Researcher: The site on the potassium transporter TrkA from Deinococcus combines hydrophobic side chains, spread over strands and a helical stretch, with scattered charges and loops. How does a small binder cover the greasy parts while satisfying the polar groups among them?

The target sequence is: MVEVIESTLPGVGRKYIMKLRSGGSVTVISKPDGTREMYHFKGKDDIPCDTVQFNPEEAQQFATLLGANFSKPALKEEIELVLGKLQLEWITLSEGVSCVGHTLGELNLRALTGASVIAIMRGDEAIPNPQVSEVLQLGDTLVLIGNDLQIKKASVLLM

The starting design, a 64-residue minibinder, is: DELYRLVLAAIAVFYKKVSKAGEPYFESQAEELLRELMNGGDVDEIFNKFLKVFMKYMKYLEAQ

Computed backbone of the complex, before any changes:
Amino acid sequence: MVEVIESTLPGVGRKYIMKLRSGGSVTVISKPDGTREMYHFKGKDDIPCDTVQFNPEEAQQFATLLGANFSKPALKEEIELVLGKLQLEWITLSEGVSCVGHTLGELNLRALTGASVIAIMRGDEAIPNPQVSEVLQLGDTLVLIGNDLQIKKASVLLM
Amino acid sequence: DELYRLVLAAIAVFYKKVSKAGEPYFESQAEELLRELMNGGDVDEIFNKFLKVFMKYMKYLEAQ
Repeated sequence: MVEVIESTLPGVGRKYIMKLRSGGSVTVISKPDGTREMYHFKGKDDIPCDTVQFNPEEAQQFATLLGANFSKPALKEEIELVLGKLQLEWITLSEGVSCVGHTLGELNLRALTGASVIAIMRGDEAIPNPQVSEVLQLGDTLVLIGNDLQIKKASVLLM
Repeated sequence: DELYRLVLAAIAVFYKKVSKAGEPYFESQAEELLRELMNGGDVDEIFNKFLKVFMKYMKYLEAQ
């Protein structure tokens, strides 16, 4: 259990003190202008061994870094729990494919397969979230998202 | 928001894919994009960055 002592400093801002299990403490002063001052104390000394000042943007980013649960095992586990069995695949339209020259809307991929086209890669360019009026061209790569069955259905339709 | 969820899903699925494939460069790129998204970054801008990374990955696989 981590305890944080909070108090208001009139004319200065809010003061937060957190004792560290490793020893010492960290004091954060949050000023009205959004800046933060952080002081690290080793043991019971009245003089901090280190001080840091953050502007509001730096403080937000630092809080994110400290609170982030992005270790590789934890990130992978969290992603799998949220996403289920979604797949991301791509299919390049080759010569002879019947959908070339037709619009994305005429293809009707979502209704026929359940898969979604999230982008079209054309040469060195990407068309994010393409409109149904987008005309499919030879050499386009369709970027698809869906489950295994939806992707398999889409690949049959696009070949 | 619908776009946010789409972009989150796309990057997360890509991250899973490149992690399983043992691709540390693309894994690191995907991880950074997820951090930007979860930190409230501009969704459209992040999606465009993702698509550029994804295009590099496709070309990387073609070159193997």

Modeller: Its first helix lies against the target's I79, L83 and L88, its second reaches F70 and K72, and its third covers W90, M121 and P128. All the structures and outcomes here come from a prediction model, and real binding may differ.

Researcher: Each round changes the baseline, the best design so far, and mutations always refer to the binder. What does M58Y, in the third helix, do?

Modeller: It is predicted to impair binding. Like methionine, the tyrosine rests against the target's W90, M121 and T141, and it adds hydrogen bonds to T92 and T141. However, the binder's L51 loses touch with M121. The rigid ring may disturb nearby packing more than its hydrogen bonds repay.

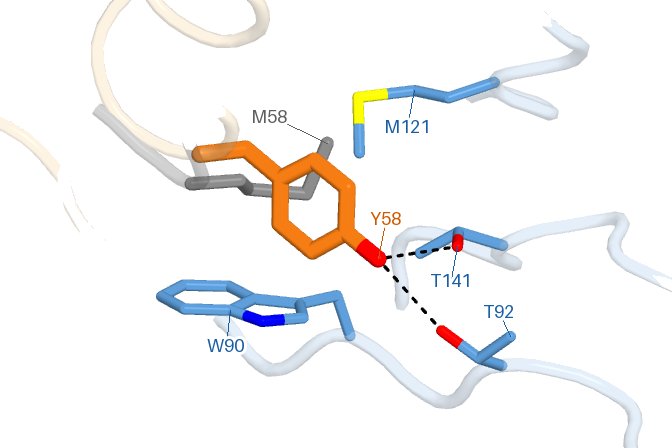
M58Y beside the target's W90, T92, M121 and T141, with the old side chain gray, the new one orange and target residues blue. Here and below, any dashes link polar atoms that lie close in one sampled model; the text goes by what most predictions agree on, which may be fewer bonds.

Researcher: What about R35Y in the second helix, with L51V and M55L in the third?

Modeller: Together they give a predicted loss. Y35 gives up arginine's contact with the target's F70. V51 retains leucine's partners, but L55 keeps only M121, letting go of D124 and E125. The salt bridge from the binder's K17 to the target's E89 also disappears, as does E31's contact with the target's L75. No single mutation can be blamed.

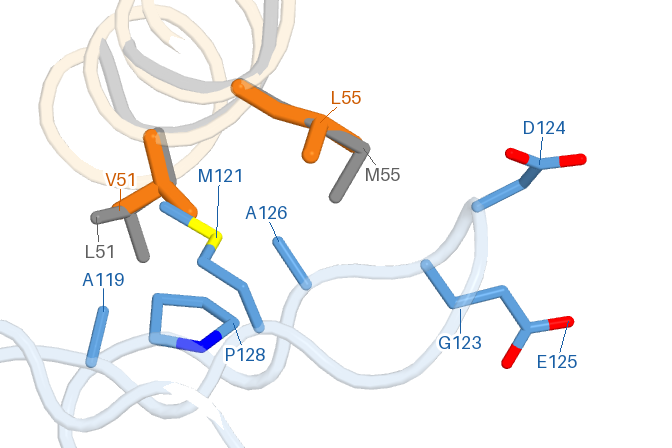
L51V and M55L near the target's A119, M121, D124, E125 and P128, with the old binder laid onto the new pose.

Researcher: And F47V, also in the third helix?

Modeller: That is a predicted loss. Phenylalanine spans the target's I118 and P128, whereas valine reaches only P128. A new salt bridge from the binder's E2 to the target's R110, and a contact from Y15 to the target's K76, do not compensate. The ring probably covers this patch better.

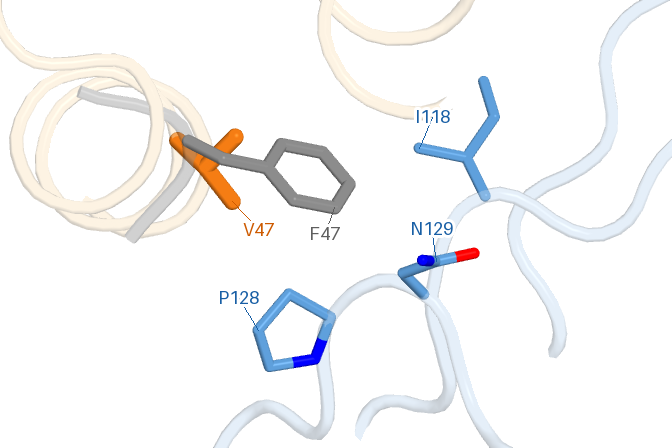
F47V with the target's I118, P128 and N129.

Researcher: How does L6D fare in the first helix?

Modeller: It is predicted to impair binding. Leucine sits against the target's I118; aspartate leaves it and merely grazes I145. A carboxylate is costly to strip of water, and neither isoleucine side chain offers it a polar partner.

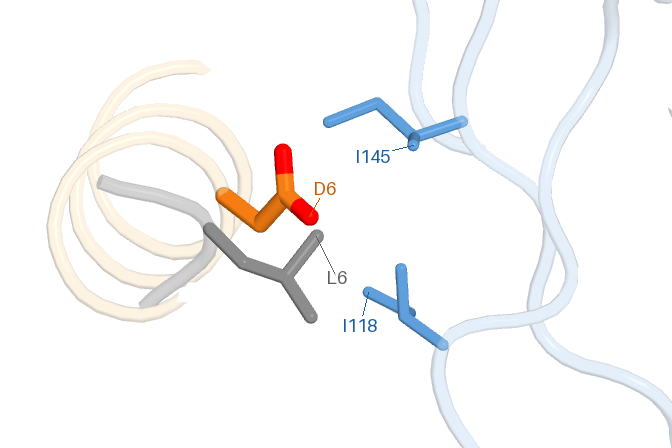
L6D near the target's I118 and I145.

Researcher: Suppose L6F, K17R and F47V come together?

Modeller: The predicted loss is large. The binder no longer has a reliable placement, so I cannot say what becomes of the old contacts: L6 with the target's I118, K17 with E89 and W90, and F47 with I118 and P128. F47V alone costs less, suggesting that at least one of the other mutations adds to the damage.

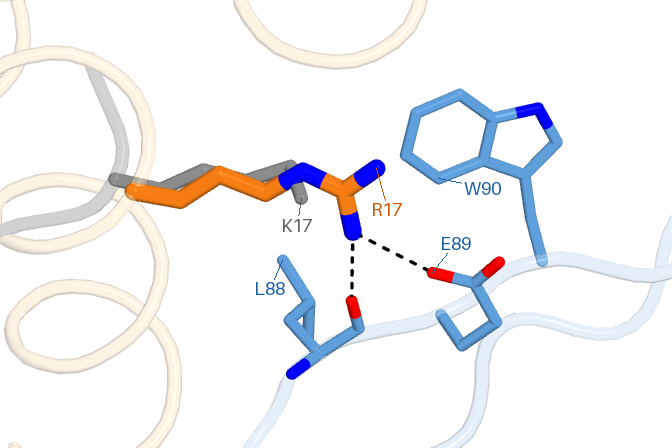
K17R with the target's L88, E89 and W90.

Researcher: What happens with L6T, A12I and E27L?

Modeller: Predicted binding is about unchanged. T6 still meets the target's I118, and I12 keeps L83 while trading I79 for T64. In the second helix, L27 cannot make glutamate's salt bridge to the target's K72, and the binder's E31 leaves L75. That bridge looks dispensable, although opposing effects could be cancelling.

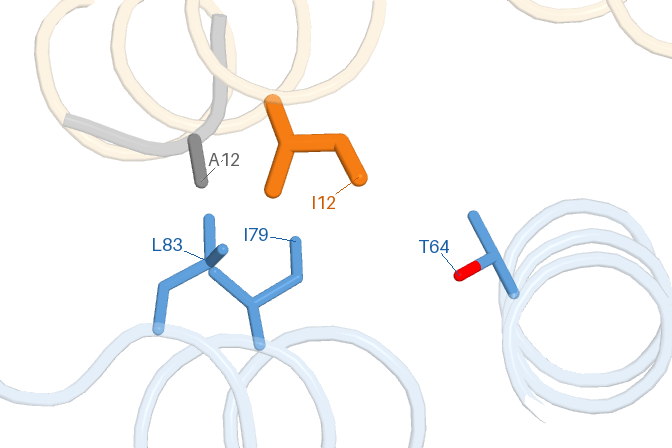
A12I among the target's T64, I79 and L83.

Researcher: And L61F, near the end of the third helix?

Modeller: It is predicted to improve binding, and becomes the baseline. Both side chains lie against the target's W90, but phenylalanine offers the indole a broad aromatic surface, which may fit it better. The binder's E62 also gains a hydrogen bond to W90, while E31 loses its contact with L75.

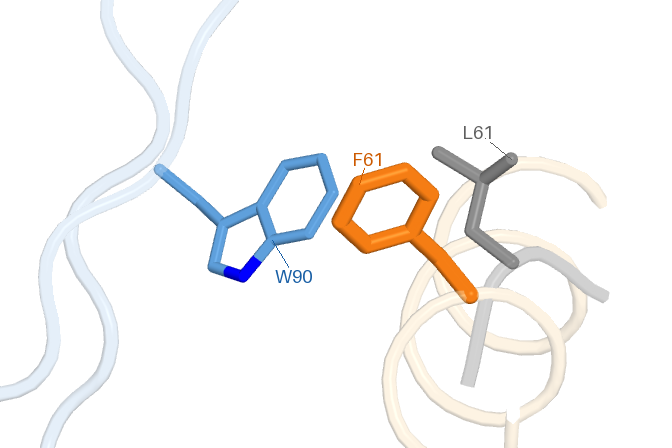
L61F beside the target's W90.

Researcher: With F61 in place, what do L3Q, F54V and M55I do?

Modeller: They bring a large predicted loss. Q3 hydrogen-bonds to the target's N129, which leucine only brushes. But V54 keeps just W90 and M121, losing phenylalanine's reach to L88 and V143, and I55 drops D124. The binder's F61 and E62 both leave W90, though K17 gains contact with it. Shrinking the central ring plausibly unsettles the helix, but this round does not isolate that effect.

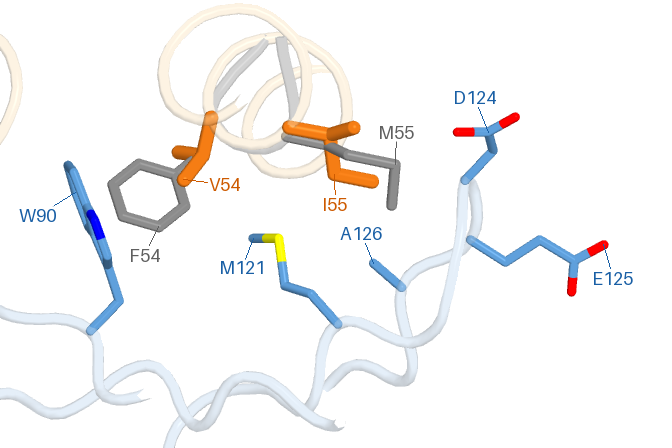
F54V and M55I near the target's W90, M121, D124 and E125, with the old binder laid onto the new pose.

Researcher: What about V13L and K16R in the first helix, with K52R in the third?

Modeller: This combination is a predicted gain, and all three mutations join the baseline. L13 keeps the target's L83, L86 and L88 and exchanges Q87 for I145, giving it an entirely hydrophobic set of partners. Where lysine only skims G84, R16 leans on I79 and hydrogen-bonds to the backbone of G84 and L86, a job that suits arginine's several donors. Position 52 stays off the target.

Elsewhere, the binder's K17 gains a hydrogen bond to the L88 backbone and Y15 gains contact with L75, while F47 leaves I118. L13 and R16 are the likely contributors, but their shares cannot be separated.

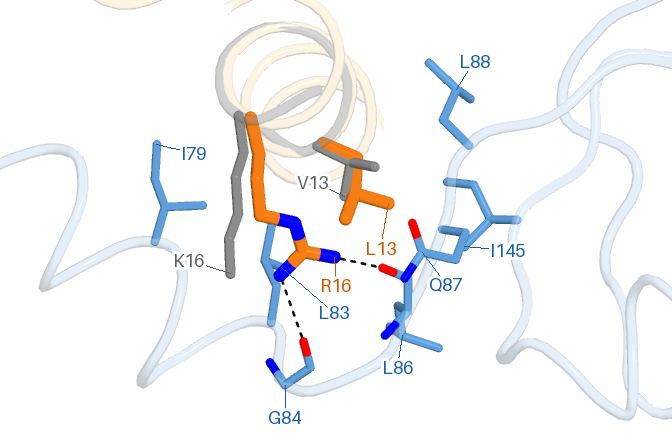
V13L and K16R with the target's I79, L83, G84, L86, L88 and I145, the old binder laid onto the new pose.

Researcher: How does Y57V, in the third helix, compare with that baseline?

Modeller: It is predicted to impair binding greatly. Tyrosine lies against the target's W90, and valine makes no lasting contact. The binder's K17 now touches W90 but loses its hydrogen bond to the L88 backbone, and F54 leaves M121. The tyrosine probably both covers W90 and supports the surrounding interface.

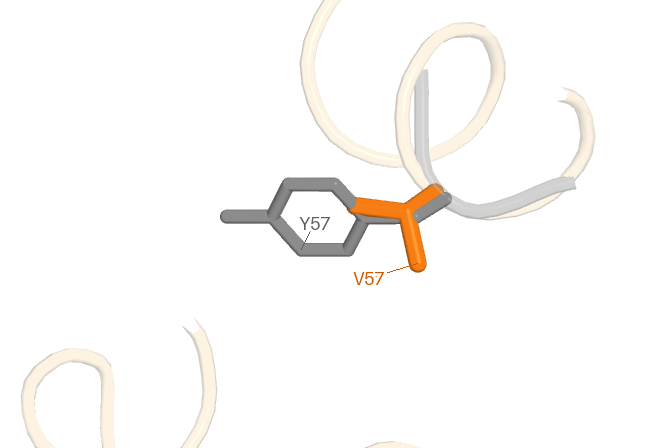
Y57V, with the old binder laid onto the new pose and no target residue near enough to draw.

Researcher: And V18A in the first helix?

Modeller: There is essentially no predicted change. Neither side chain engages the target. The binder's F50 picks up the target's L88 as F14 releases it, and Y15 leaves L75, apparently at little net cost.

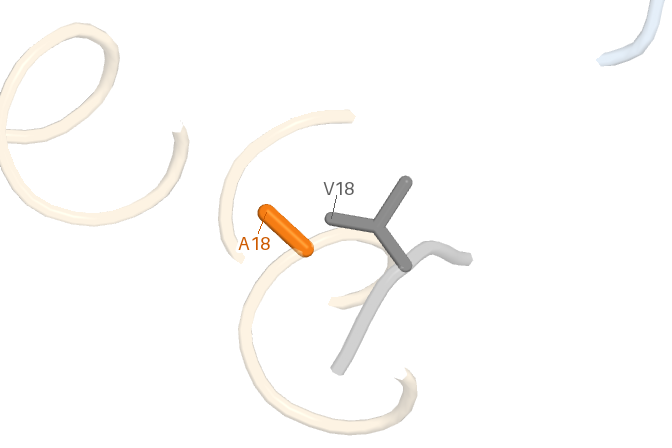
V18A, with no target residue within drawing range.

Researcher: What do L13M, R16Q and L51Y do?

Modeller: They cause a large predicted loss, and the binder's position becomes too uncertain to read new contacts. In the baseline, L13 fills the patch around the target's L86 and L88, R16 bonds to the G84 and L86 backbone, and L51 sits among A119, M121, A126 and P128. Glutamine has less reach than arginine and tyrosine could crowd its site, but the cause is unresolved.

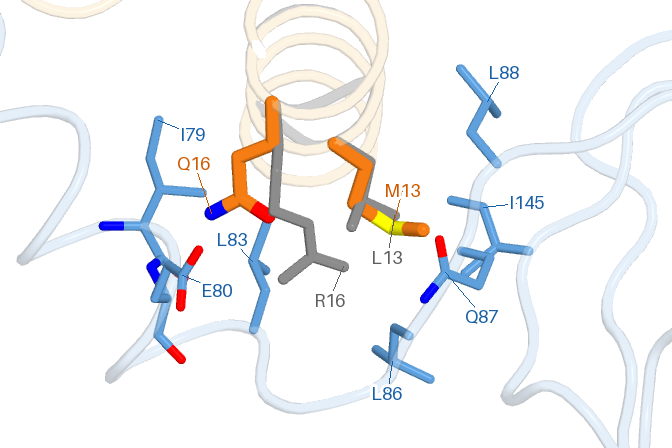
L13M and R16Q near the target's I79, L83, L86, L88 and I145, with the variant laid onto the earlier design's pose.

Researcher: What about three arginines, E32R, K49R and K59R?

Modeller: Predicted binding stays about level. Positions 32 and 49 are clear of the target before and after. R59, in the third helix, preserves lysine's salt bridge to the target's D124 and adds a hydrogen bond to the G123 backbone. Either positive side chain seems to serve this loop, and the baseline keeps lysine.

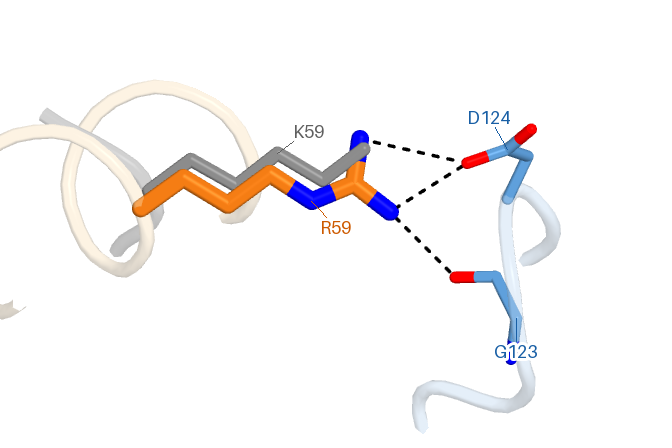
K59R beside the target's G123 and D124.

Researcher: And L6F with R35L and F47I?

Modeller: A large loss is predicted. Each position keeps its target partner: I118 for F6, F70 for L35 and P128 for I47. Only the binder's L13 loses a contact, with L88, so the contacts do little to explain the size. Both large losses involving L6F also remove the ring at 47, which leaves its own effect unknown.

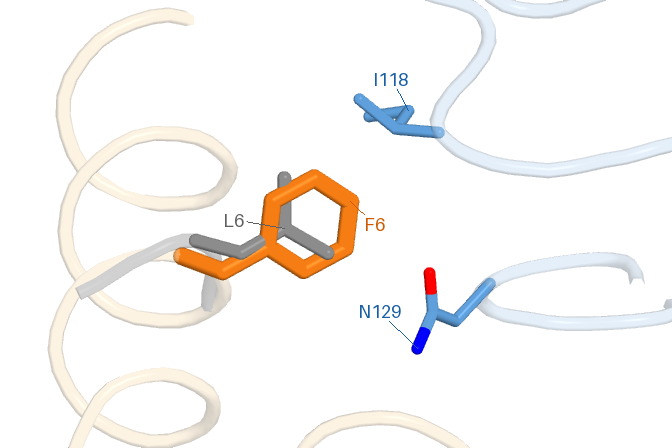
L6F near the target's I118 and N129.

Researcher: What does P24I do in the second helix?

Modeller: It makes no appreciable difference to predicted binding. Neither proline nor isoleucine holds a contact with the target. A hydrogen bond appears between the binder's S19 and the target's K76, without evident benefit.

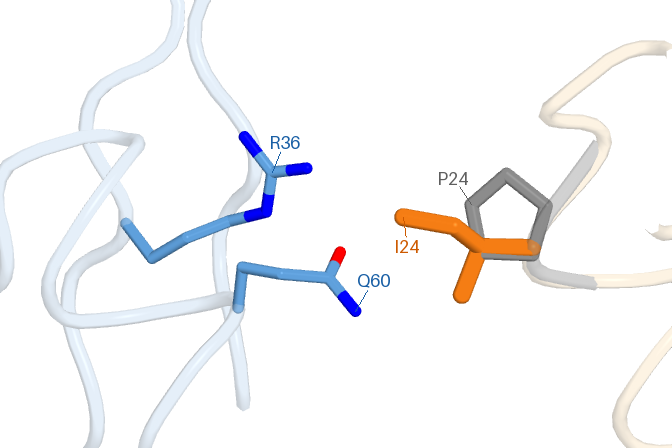
P24I with the target's R36 and Q60, the old binder laid onto the new pose.

Researcher: How about Y15I, F47H and E62Q?

Modeller: They are predicted to impair binding severely. I15 loses tyrosine's contacts with the target's L75 and I79, and Q62 only grazes W90, where glutamate makes a hydrogen bond. H47 keeps P128 and bonds to the I118 backbone, and the binder's L3 settles against N129. Those additions seem too little to offset weakening two separate parts of the interface.

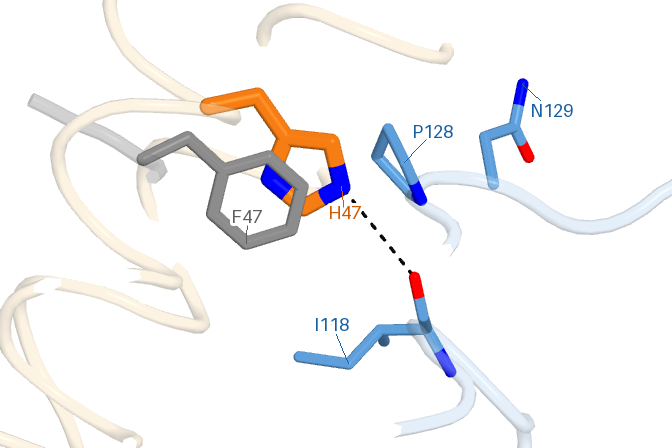
F47H with the target's I118, P128 and N129.

Researcher: And L13A, M55K and M58R?

Modeller: That set is a predicted loss. A13 keeps the target's L83 and L88 and touches Q87, but loses L86 and I145. K55 keeps M121, drops E125 and bonds to the D124 backbone. R58 keeps W90 and bonds to T141, but leaves M121, as does the binder's L51. R16 gains L83 and F47 regains I118. As with M58Y, new hydrogen bonds may not repay poorer hydrophobic packing.

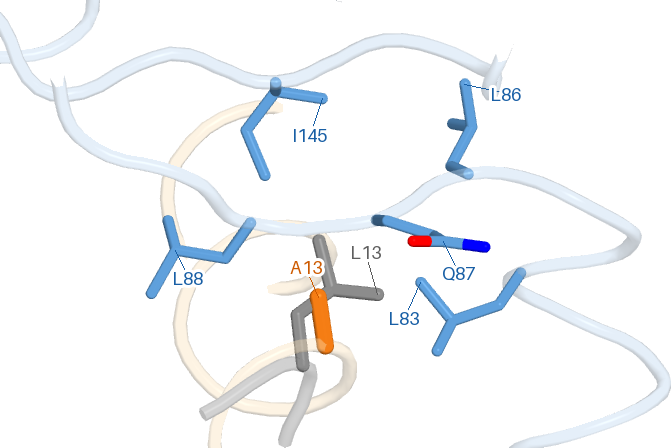
L13A among the target's L83, L86, Q87, L88 and I145.

Researcher: Which design comes out best overall?

Modeller: The one carrying V13L, K16R, K52R and L61F, a large predicted gain over the start, with a confidently modelled interface.

Its sequence is: DELYRLVLAAIALFYRKVSKAGEPYFESQAEELLRELMNGGDVDEIFNKFLRVFMKYMKYFEAQ

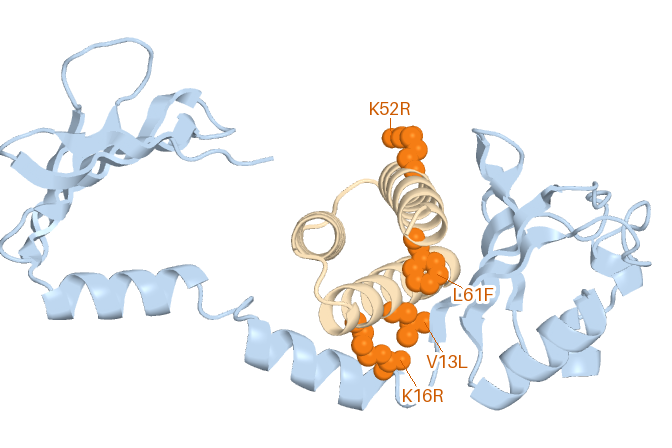
The whole final complex, with the target pale blue, the binder pale orange and side chains that differ from the start as orange spheres.

Researcher: So what does this target want from a binder?

Modeller: The predictions favor aromatic cover around the target's W90. The binder's Y57 and F61 have direct support from single mutations, with F54 spanning L88 to V143 and E62 adding a hydrogen bond. They also favor flexible methionine at 58, phenylalanine at 47 against P128, and an uncharged side chain at 6 beside I118.

Evidence from combined mutations points to leucine at 13 for the hydrophobic patch around the target's L86 and L88, arginine at 16 for the loop backbone, and tyrosine at 15 over L75 and I79. It also supports keeping L51 and M55 around the target's M121, and a positive charge at 59 facing D124. Positions 18, 24, 32 and 49 appear tolerant.

The predictions argue against shrinking the interface rings, placing a carboxylate beside the target's I118, or giving up hydrophobic fit just to add a hydrogen bond.